An arginine on a helix of the target, a bacterial Fic family protein, sat in the middle of the binding site, with all three CDR loops of the starting nanobody gathered around it. Every structure here was computed, and each reported effect rested on a prediction about the interface rather than a measurement.

Target sequence: MTFPVSEQVTEQVKKLVKVLDKEMDRQEIQNKLGLSHRENFRSNYLKPALNVGFVEMTIPDKPNSSLQKYRLTILGKQLKGKL

Starting nanobody: EVQLVESGGGLVQPGGSLRLSCAASGFTFSIYAMAWFRQAPGKEREFVAESEIGGPPDYGASVVGRFTMSRDDSKNTVYLQMNSLRAEDTAVYYCAAEGEDSQGDDWDYWGQGTLVTVSS

Co-folded model of the target and the binder:
């Protein structure tokens, strides 16, 4: 049985968790992180955070919705409290 | 309907150059971010280059300094100038696009790809 452990959390994921408050869309998060390029944000920040379960979509049934936003999960809030 | 059509692929010798084009239709090109990706057989899709709206291009580490991405809004076309080609650049190259307000975790539209083979 394998599950994510705290030593597998990258600095990029920690930065994302620190800036994510309530519900934010992609552009808001990228602006807070100072990132101008979408693929760098998605591949190094967003997708890893979604995969380890710290971040979740607000509209998971429609991943490409223009109304999509992201928020911390319970695990993500616990991590944020330790940073 | 959104369409992305890549062209310019072919066989080229190591050290050579090749210019790929991606003609876009079905959307207002000036409000779309564009990117190039590639996929070699048996490997995961790899980021090559990204051109944001109004910003400088960004490049994957394996191609920085050798590849240059550009866009021509008057022709609804992006280009990938590939110089100093190596055998490891052999792949199908894909164009991708999404609008500025896209919120998903991947690009919205993809072309069918153009094959680049770098071989003696």
């Amino acid at each position: 049985m394998t599950f994510p452990v705290s030593e597998q959390v990258t600095e990029q994921v920690k930065k994302l968790v620190k800036v994510l408050d309530k519900e934010m869309d992609r552009q808001e998060i990228q602006n807070k992180l100072g990132l101008s390029h979408r693929e760098n944000f998605r591949s190094n920040y967003l997708k890893p955070a979604l995969n380890v379960g710290f971040v979740e979509m607000t509209i998971p049934d429609k991943p490409n919705s223009s109304l999509q936003k992201y928020r911390l999960t319970i695990l993500g809030k616990q991590l944020k409290g330790k940073l | 309907e959104v369409q992305l059509v890549e062209s310019g692929g072919g066989l080229v010798q190591p050290g050579g150059s090749l210019r790929l084009s991606c003609a876009a239709s079905g959307f207002t090109f000036s409000i779309y971010a564009m990117a190039w990706f590639r996929q070699a057989p048996g490997k995961e899709r790899e980021f090559v280059a990204e051109s944001e709206i109004g910003g400088p291009p960004d490049y994957g580490a394996s191609v920085v300094g050798r590849f240059t991405m550009s866009r021509d809004d008057s022709k609804n076309t992006v280009y990938l100038q590939m110089n100093s080609l190596r055998a490891e650049d052999t792949a199908v190259y894909y164009c991708a696009a999404e609008g500025e307000d896209s919120q998903g975790d991947d690009w919205d539209y993809w072309g069918q790809g153009t094959l680049v083979t770098v071989s003696s």

That arginine was the target's R38. Residues were numbered sequentially along each chain, without an antibody scheme. Every mutation was in the binder, and each mutant was built on the current lead and compared with it.

The first mutant combined P to S at position 56 in CDR2 with E to D at position 98 in CDR3. The P56 backbone had hydrogen-bonded to target H37, while E98 had lain against target R38 and formed salt bridges with R38 and R42. For binding to the target, the pair was predicted to be beneficial, and it became the current lead. Both new residues kept the old contacts, so these did not explain the gain, and neither mutation could be credited alone.

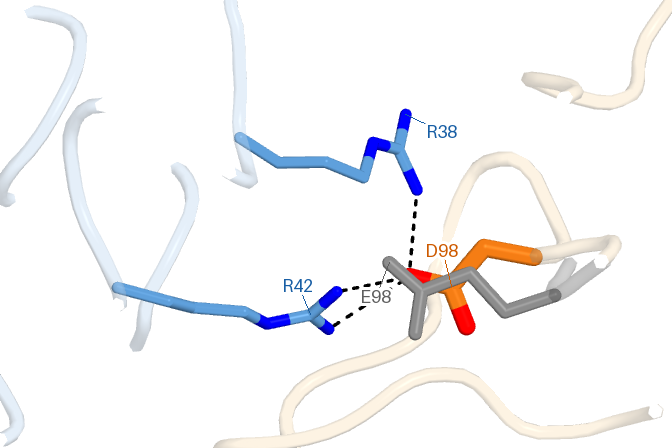
E to D at position 98 beside target R38 and R42, with the old side chain gray, the new one orange and target residues blue. These views use one predicted model apiece and draw its polar contacts as dashes; the description keeps to bonds found in a majority of the models.

Next came G to S at position 104 in CDR3, where the backbone had hydrogen-bonded to target R42. Predicted affinity fell far below that of the current lead. The mutant could not be docked with confidence. The loop may have needed a backbone shape, or a close approach, that only glycine allowed.

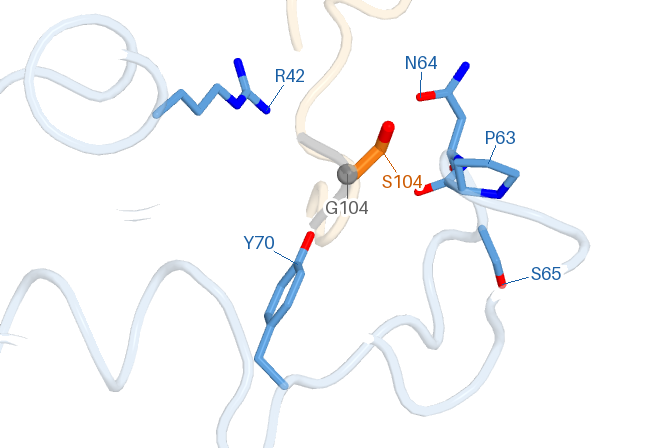
G to S at position 104, overlaid on the earlier pose, near target R42, P63 and N64.

S to I at position 56 was paired with D to P at position 98. The S56 backbone had bonded to target H37, and D98 had paired with target R38 and R42. With these mutations, predicted binding got much worse. No reliable pose emerged. Proline removed a negative charge and constrained the backbone, a plausible cause, though the isoleucine may have contributed.

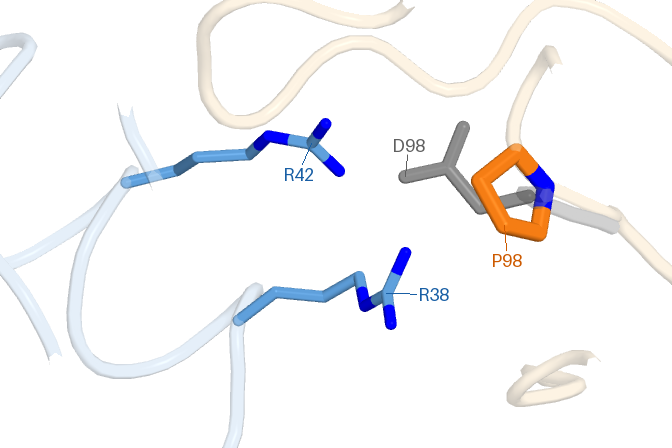
D to P at position 98, overlaid on the earlier pose, with target R38 and R42.

S to T at position 102 altered a CDR3 residue whose backbone had hydrogen-bonded to target R26. The mutation was predicted to be strongly detrimental. The binder's placement became uncertain. Threonine kept the hydroxyl and added only a methyl group, which suggested that this turn tolerated little extra bulk.

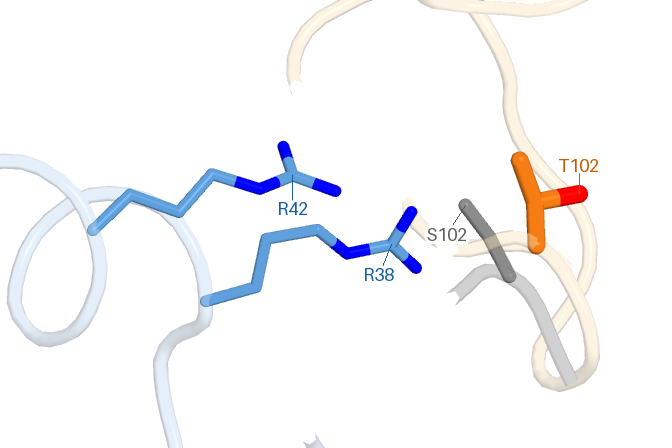
S to T at position 102, with target R38 and R42.

Another mutant carried E to I at position 50 in CDR2 and S to Y at position 102. E50 had rested on target H37 and hydrogen-bonded to the backbone of R38 and E39, while the S102 backbone had bonded to target R26. Expected affinity was greatly diminished versus the current lead. No trustworthy complex formed. Isoleucine could not accept the glutamate's hydrogen bonds and tyrosine was far larger than serine, so either could have been responsible.

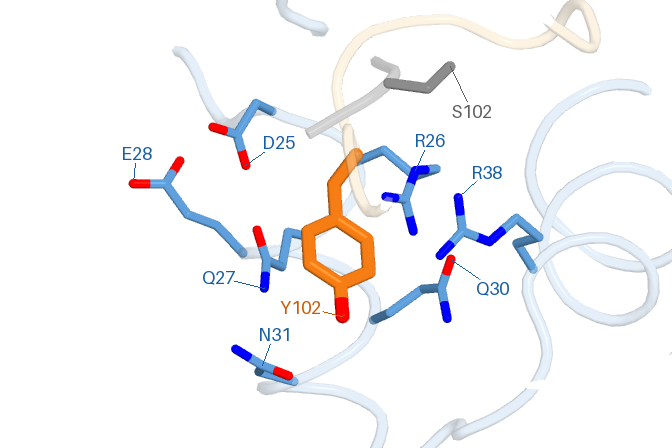
S to Y at position 102, overlaid on the earlier pose, near target R26, Q27 and R38.

D to A at position 106 changed a CDR3 residue that had bonded to target R42 through its backbone. Here, modelled binding got much worse. The pose was left unresolved. Alanine could in principle have made the same backbone bond, so the acid probably mattered for loop shape or for attraction to this basic surface.

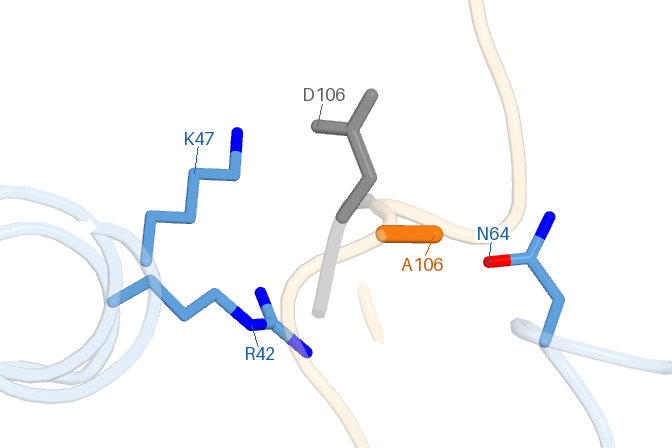
D to A at position 106, overlaid on the earlier pose, with target R42, K47 and N64.

A to I at position 33 in CDR1 came with W to L at position 107 in CDR3. Both old residues had touched target R38, and W107 had also hydrogen-bonded to target E39. For binding, the combination was predicted to be highly detrimental. It gave no dependable pose. Leucine lacked the indole's flat face and hydrogen-bond donor, and isoleucine may have crowded the arginine, but the effects were not separated.

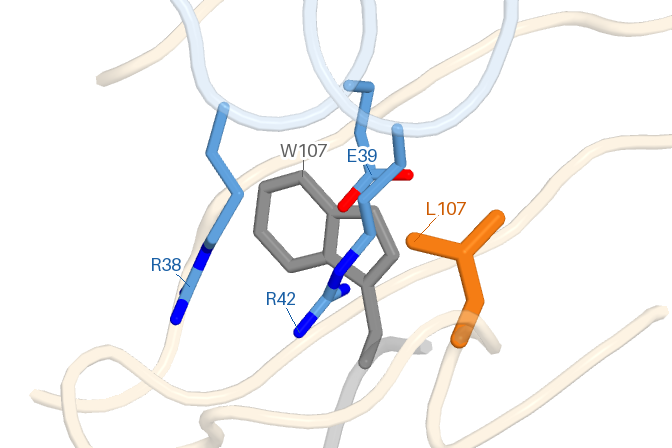
W to L at position 107, with target R38, E39 and R42.

One mutant joined E to Q at position 52 in CDR2, D to A at position 98 and D to Q at position 106. E52 had touched target H37 and formed a salt bridge and a hydrogen bond with R38. D98 had paired with target R38 and R42, and the D106 backbone had bonded to R42. Computed affinity dropped far below the current lead's. The binder found no convincing position, probably because so much negative charge had been removed opposite the arginines.

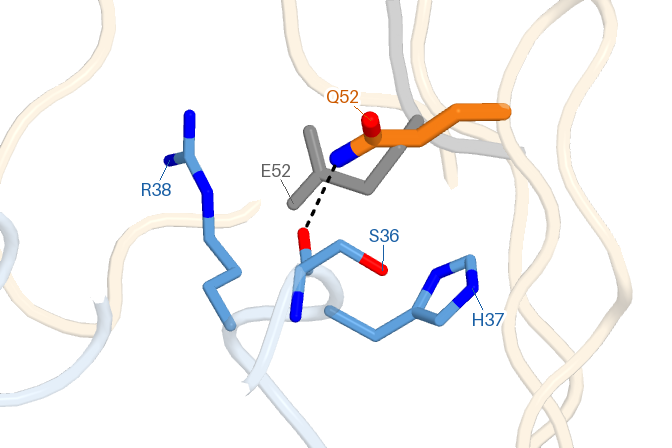
E to Q at position 52, with target S36, H37 and R38.

S to V at position 102 returned to the serine whose backbone had bonded to target R26. With valine, binding was expected to get much worse. The complex could not be modelled reliably. Valine was branched like threonine and also lacked the hydroxyl, again suggesting a need for a small residue.

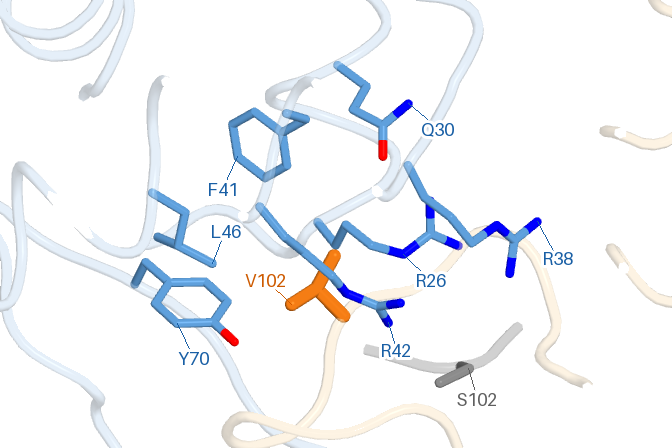
S to V at position 102, overlaid on the earlier pose, near target R26, R38 and R42.

S to R at position 102 replaced the same serine next to target R26. This mutation was predicted to be severely detrimental. No credible pose was found. Size was the likely common problem at this position, and arginine also brought positive charge toward the target's own arginines.

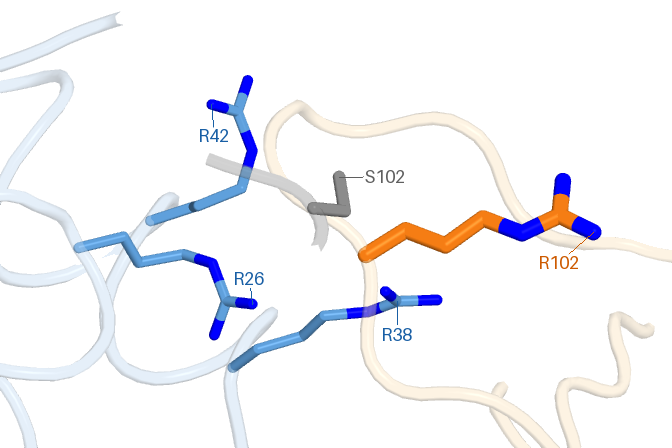
S to R at position 102, with target R26, R38 and R42.

Within CDR3, S to L at position 102, G to H at position 104 and D to Y at position 105 were made together. The S102 and G104 backbones had bonded to target R26 and R42 respectively, and D105 had lain against target M57. Predicted affinity was sharply diminished versus the current lead.

The binder settled in a shifted pose. L102 touched target R38 and made backbone bonds to R26 and R38, the H104 backbone bonded to R38, and Y105 lay against R26, R38 and R42. The framework gained contacts, including a salt bridge from binder E44 to target K47, but binder A33 lost its packing on target R38 and binder E50 its bond to that residue's backbone. The bulkier loop had apparently displaced a better fit.

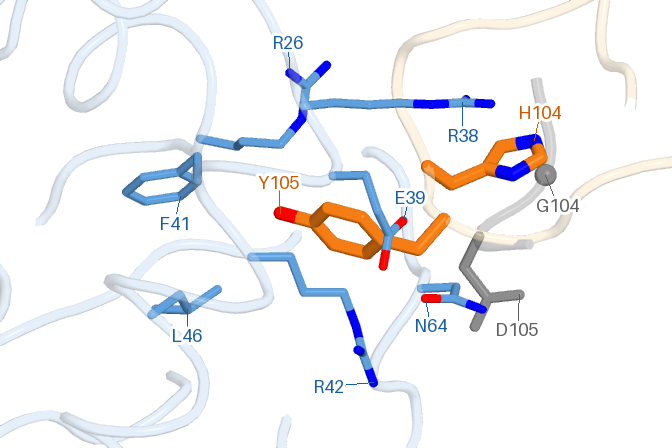
D to Y at position 105 and G to H at position 104, with the old binder overlaid on the new pose, near target R26, R38 and R42.

G to L at position 104 replaced the glycine whose backbone had bonded to target R42. In the prediction, binding got much worse. The binder had no well-defined placement. Together with the serine result, this suggested that even a modest side chain was unwelcome here.

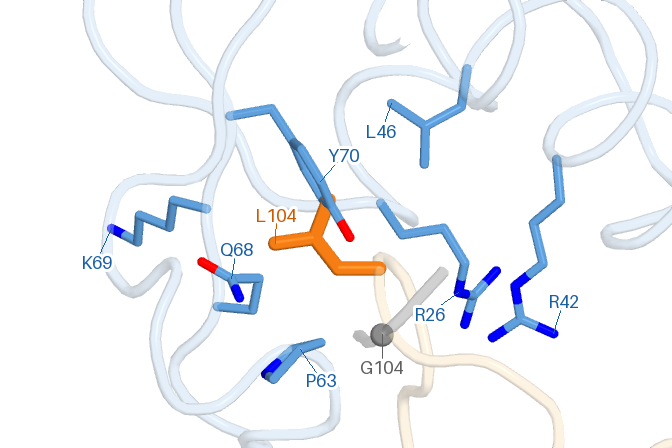
G to L at position 104, overlaid on the earlier pose, near target R42, L46 and Y70.

D to V at position 105 changed the acid that had rested on target M57. For binding to the target, the mutation was predicted to be beneficial, and this mutant became the current lead. V105 packed against target P63 and Y70 and made backbone hydrogen bonds to P63 and N64. The binder's D106 backbone also reached target N64, and binder R45 no longer sat near the like-charged target K47. A compact nonpolar side chain probably suited this hydrophobic patch better than a carboxylate.

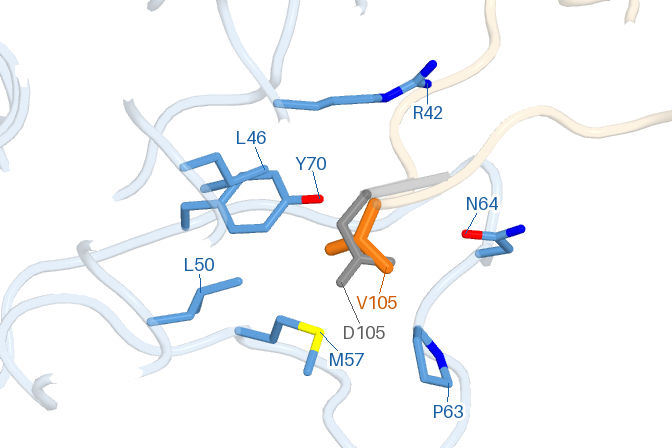
D to V at position 105, with target M57, P63, N64 and Y70.

G to R at position 55 in CDR2 was combined with G to D at position 99 in CDR3. G55 had made no lasting contact, and the G99 backbone had bonded to target R38. Predicted affinity stayed about level with the current lead, and the pair was not carried forward. R55 reached target S36 and D99 kept the backbone bond, while binder E52 lost touch with target H37. The changes were either minor or offset each other.

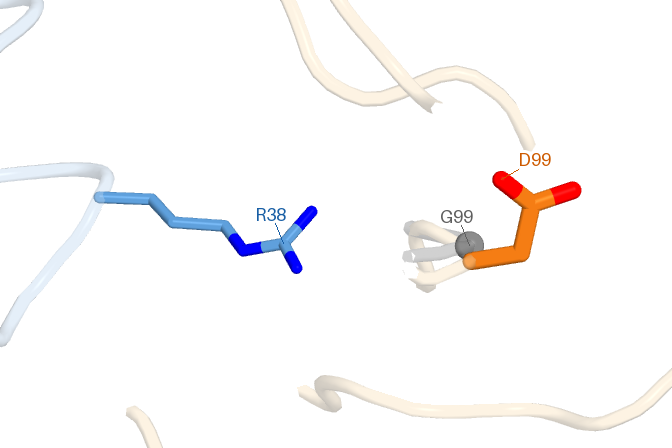
G to D at position 99, with target R38.

A further mutant had E to Y at position 52, D to Y at position 106 and W to E at position 107. E52 had touched target H37 and paired with R38, while D106 had paired with target K47 and made a backbone bond to N64. W107 had contacted target R38 and E39. With this set, computed binding got much worse. No secure pose remained. Losing the salt bridges and placing an acid near target E39 were both plausible causes.

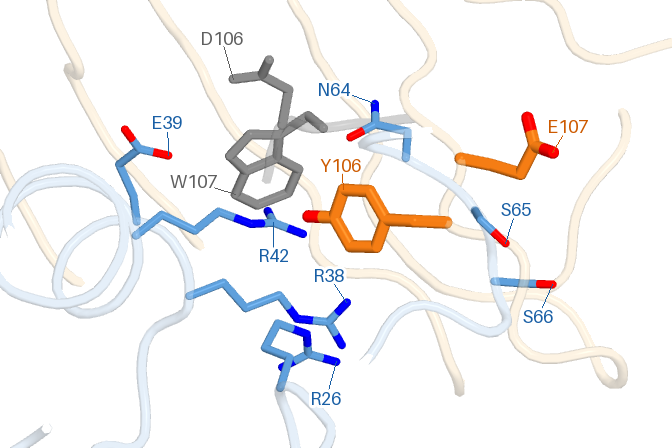
D to Y at position 106 and W to E at position 107, overlaid on the earlier pose, near target R38, E39 and R42.

E to Y at position 100 altered a CDR3 residue that had only grazed target R26, Q27 and R38. The mutation was predicted to be roughly neutral and was not kept. The Y100 backbone bonded to target Q27, and binder E52 lost its contact with target H37. This side chain seemed to contribute little either way.

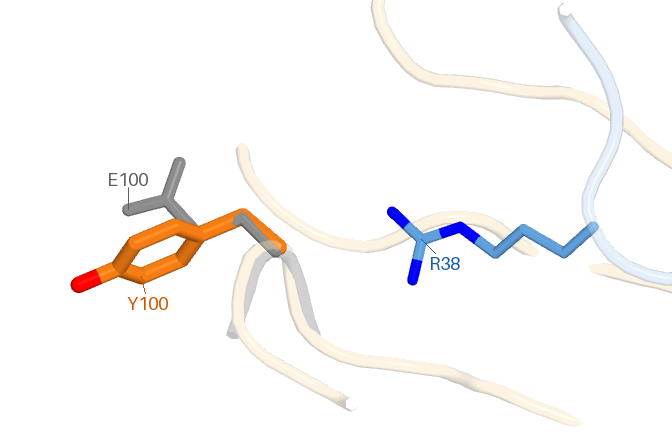
E to Y at position 100, with target R38.

D to W at position 98 replaced the acid that had paired with target R38 and R42. Expected affinity was diminished versus the current lead, which stayed in place. W98 lay against target R26, R38 and R42 without the salt bridges. Binder G104 lost its bond to target R42, and binder V105 left target P63 while gaining contact with L46 and K47. Aromatic packing apparently did not make up for the lost charge and the disturbed loop.

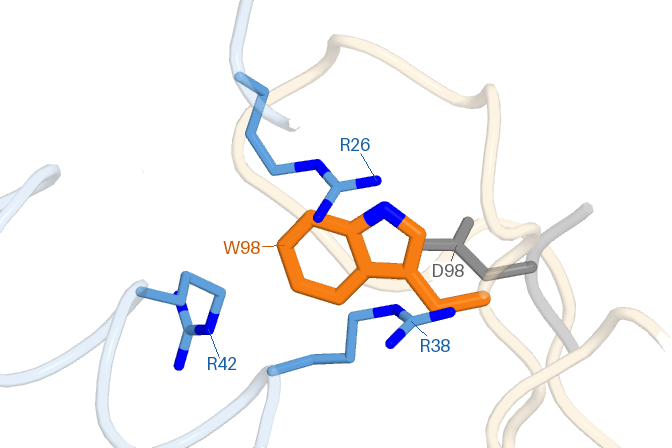
D to W at position 98, with target R26, R38 and R42.

G to R at position 55 was also tried with P to I at position 57 and V to P at position 105. G55 had lacked a stable contact, P57 had brushed target H37, and V105 had touched target P63 and Y70, with backbone bonds to P63 and N64. With these mutations, predicted binding got better, and the mutant became the current lead.

R55 lay against target S36 and bonded to its backbone, I57 still only brushed H37, and P105 packed on M57 and P63. Binder S56 and S102 gained hydrogen bonds to target H37 and R42 respectively. The backbone bonds from positions 105 and 106 to target P63 and N64 were lost, as was binder E52's contact with target H37. Proline may have steadied the loop while staying nonpolar, but no mutation was isolated.

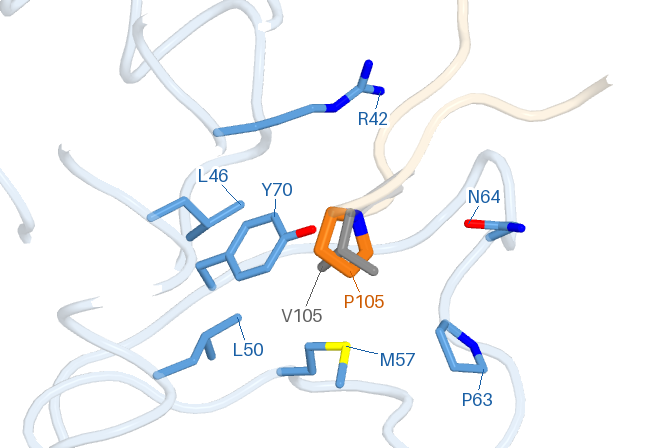
V to P at position 105, with target M57, P63 and Y70.

That mutant was the best design overall, with a confidently modelled interface and predicted binding far better than the start's. It carried R55, S56, I57, D98 and P105.

Final nanobody: EVQLVESGGGLVQPGGSLRLSCAASGFTFSIYAMAWFRQAPGKEREFVAESEIGRSIDYGASVVGRFTMSRDDSKNTVYLQMNSLRAEDTAVYYCAADGEDSQGPDWDYWGQGTLVTVSS

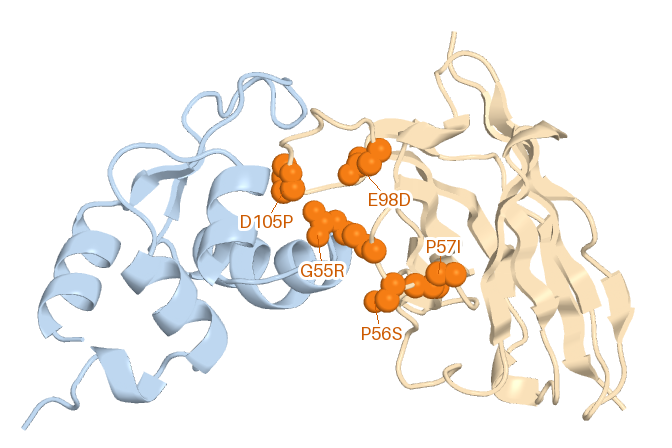
The whole final complex, with the target pale blue, the binder pale orange and side chains that differ from the start as orange spheres.

The predictions favored a binder that surrounded target R38 with acids and close packing. Binder E52 and D98 supplied salt bridges, with D98 also reaching target R42, while E50 bonded to the target backbone and A33 and W107 packed against the arginine. Binder F37, F47 and W107 met target E39. Positions 33, 50, 52 and 107 were changed only in combinations, so their individual importance remained an inference.

In CDR3, the predictions favored serine at 102, glycine at 104 and aspartate at 106, near target K47, with Q103 left in place against target D25, S66 and Q68. Position 105 did best with a compact nonpolar residue, valine or proline, facing target P63, whereas positions 99 and 100 appeared more tolerant. The changes to avoid were added bulk at 102 or 104 and loss of the acids facing the target's basic residues, even in exchange for more packing.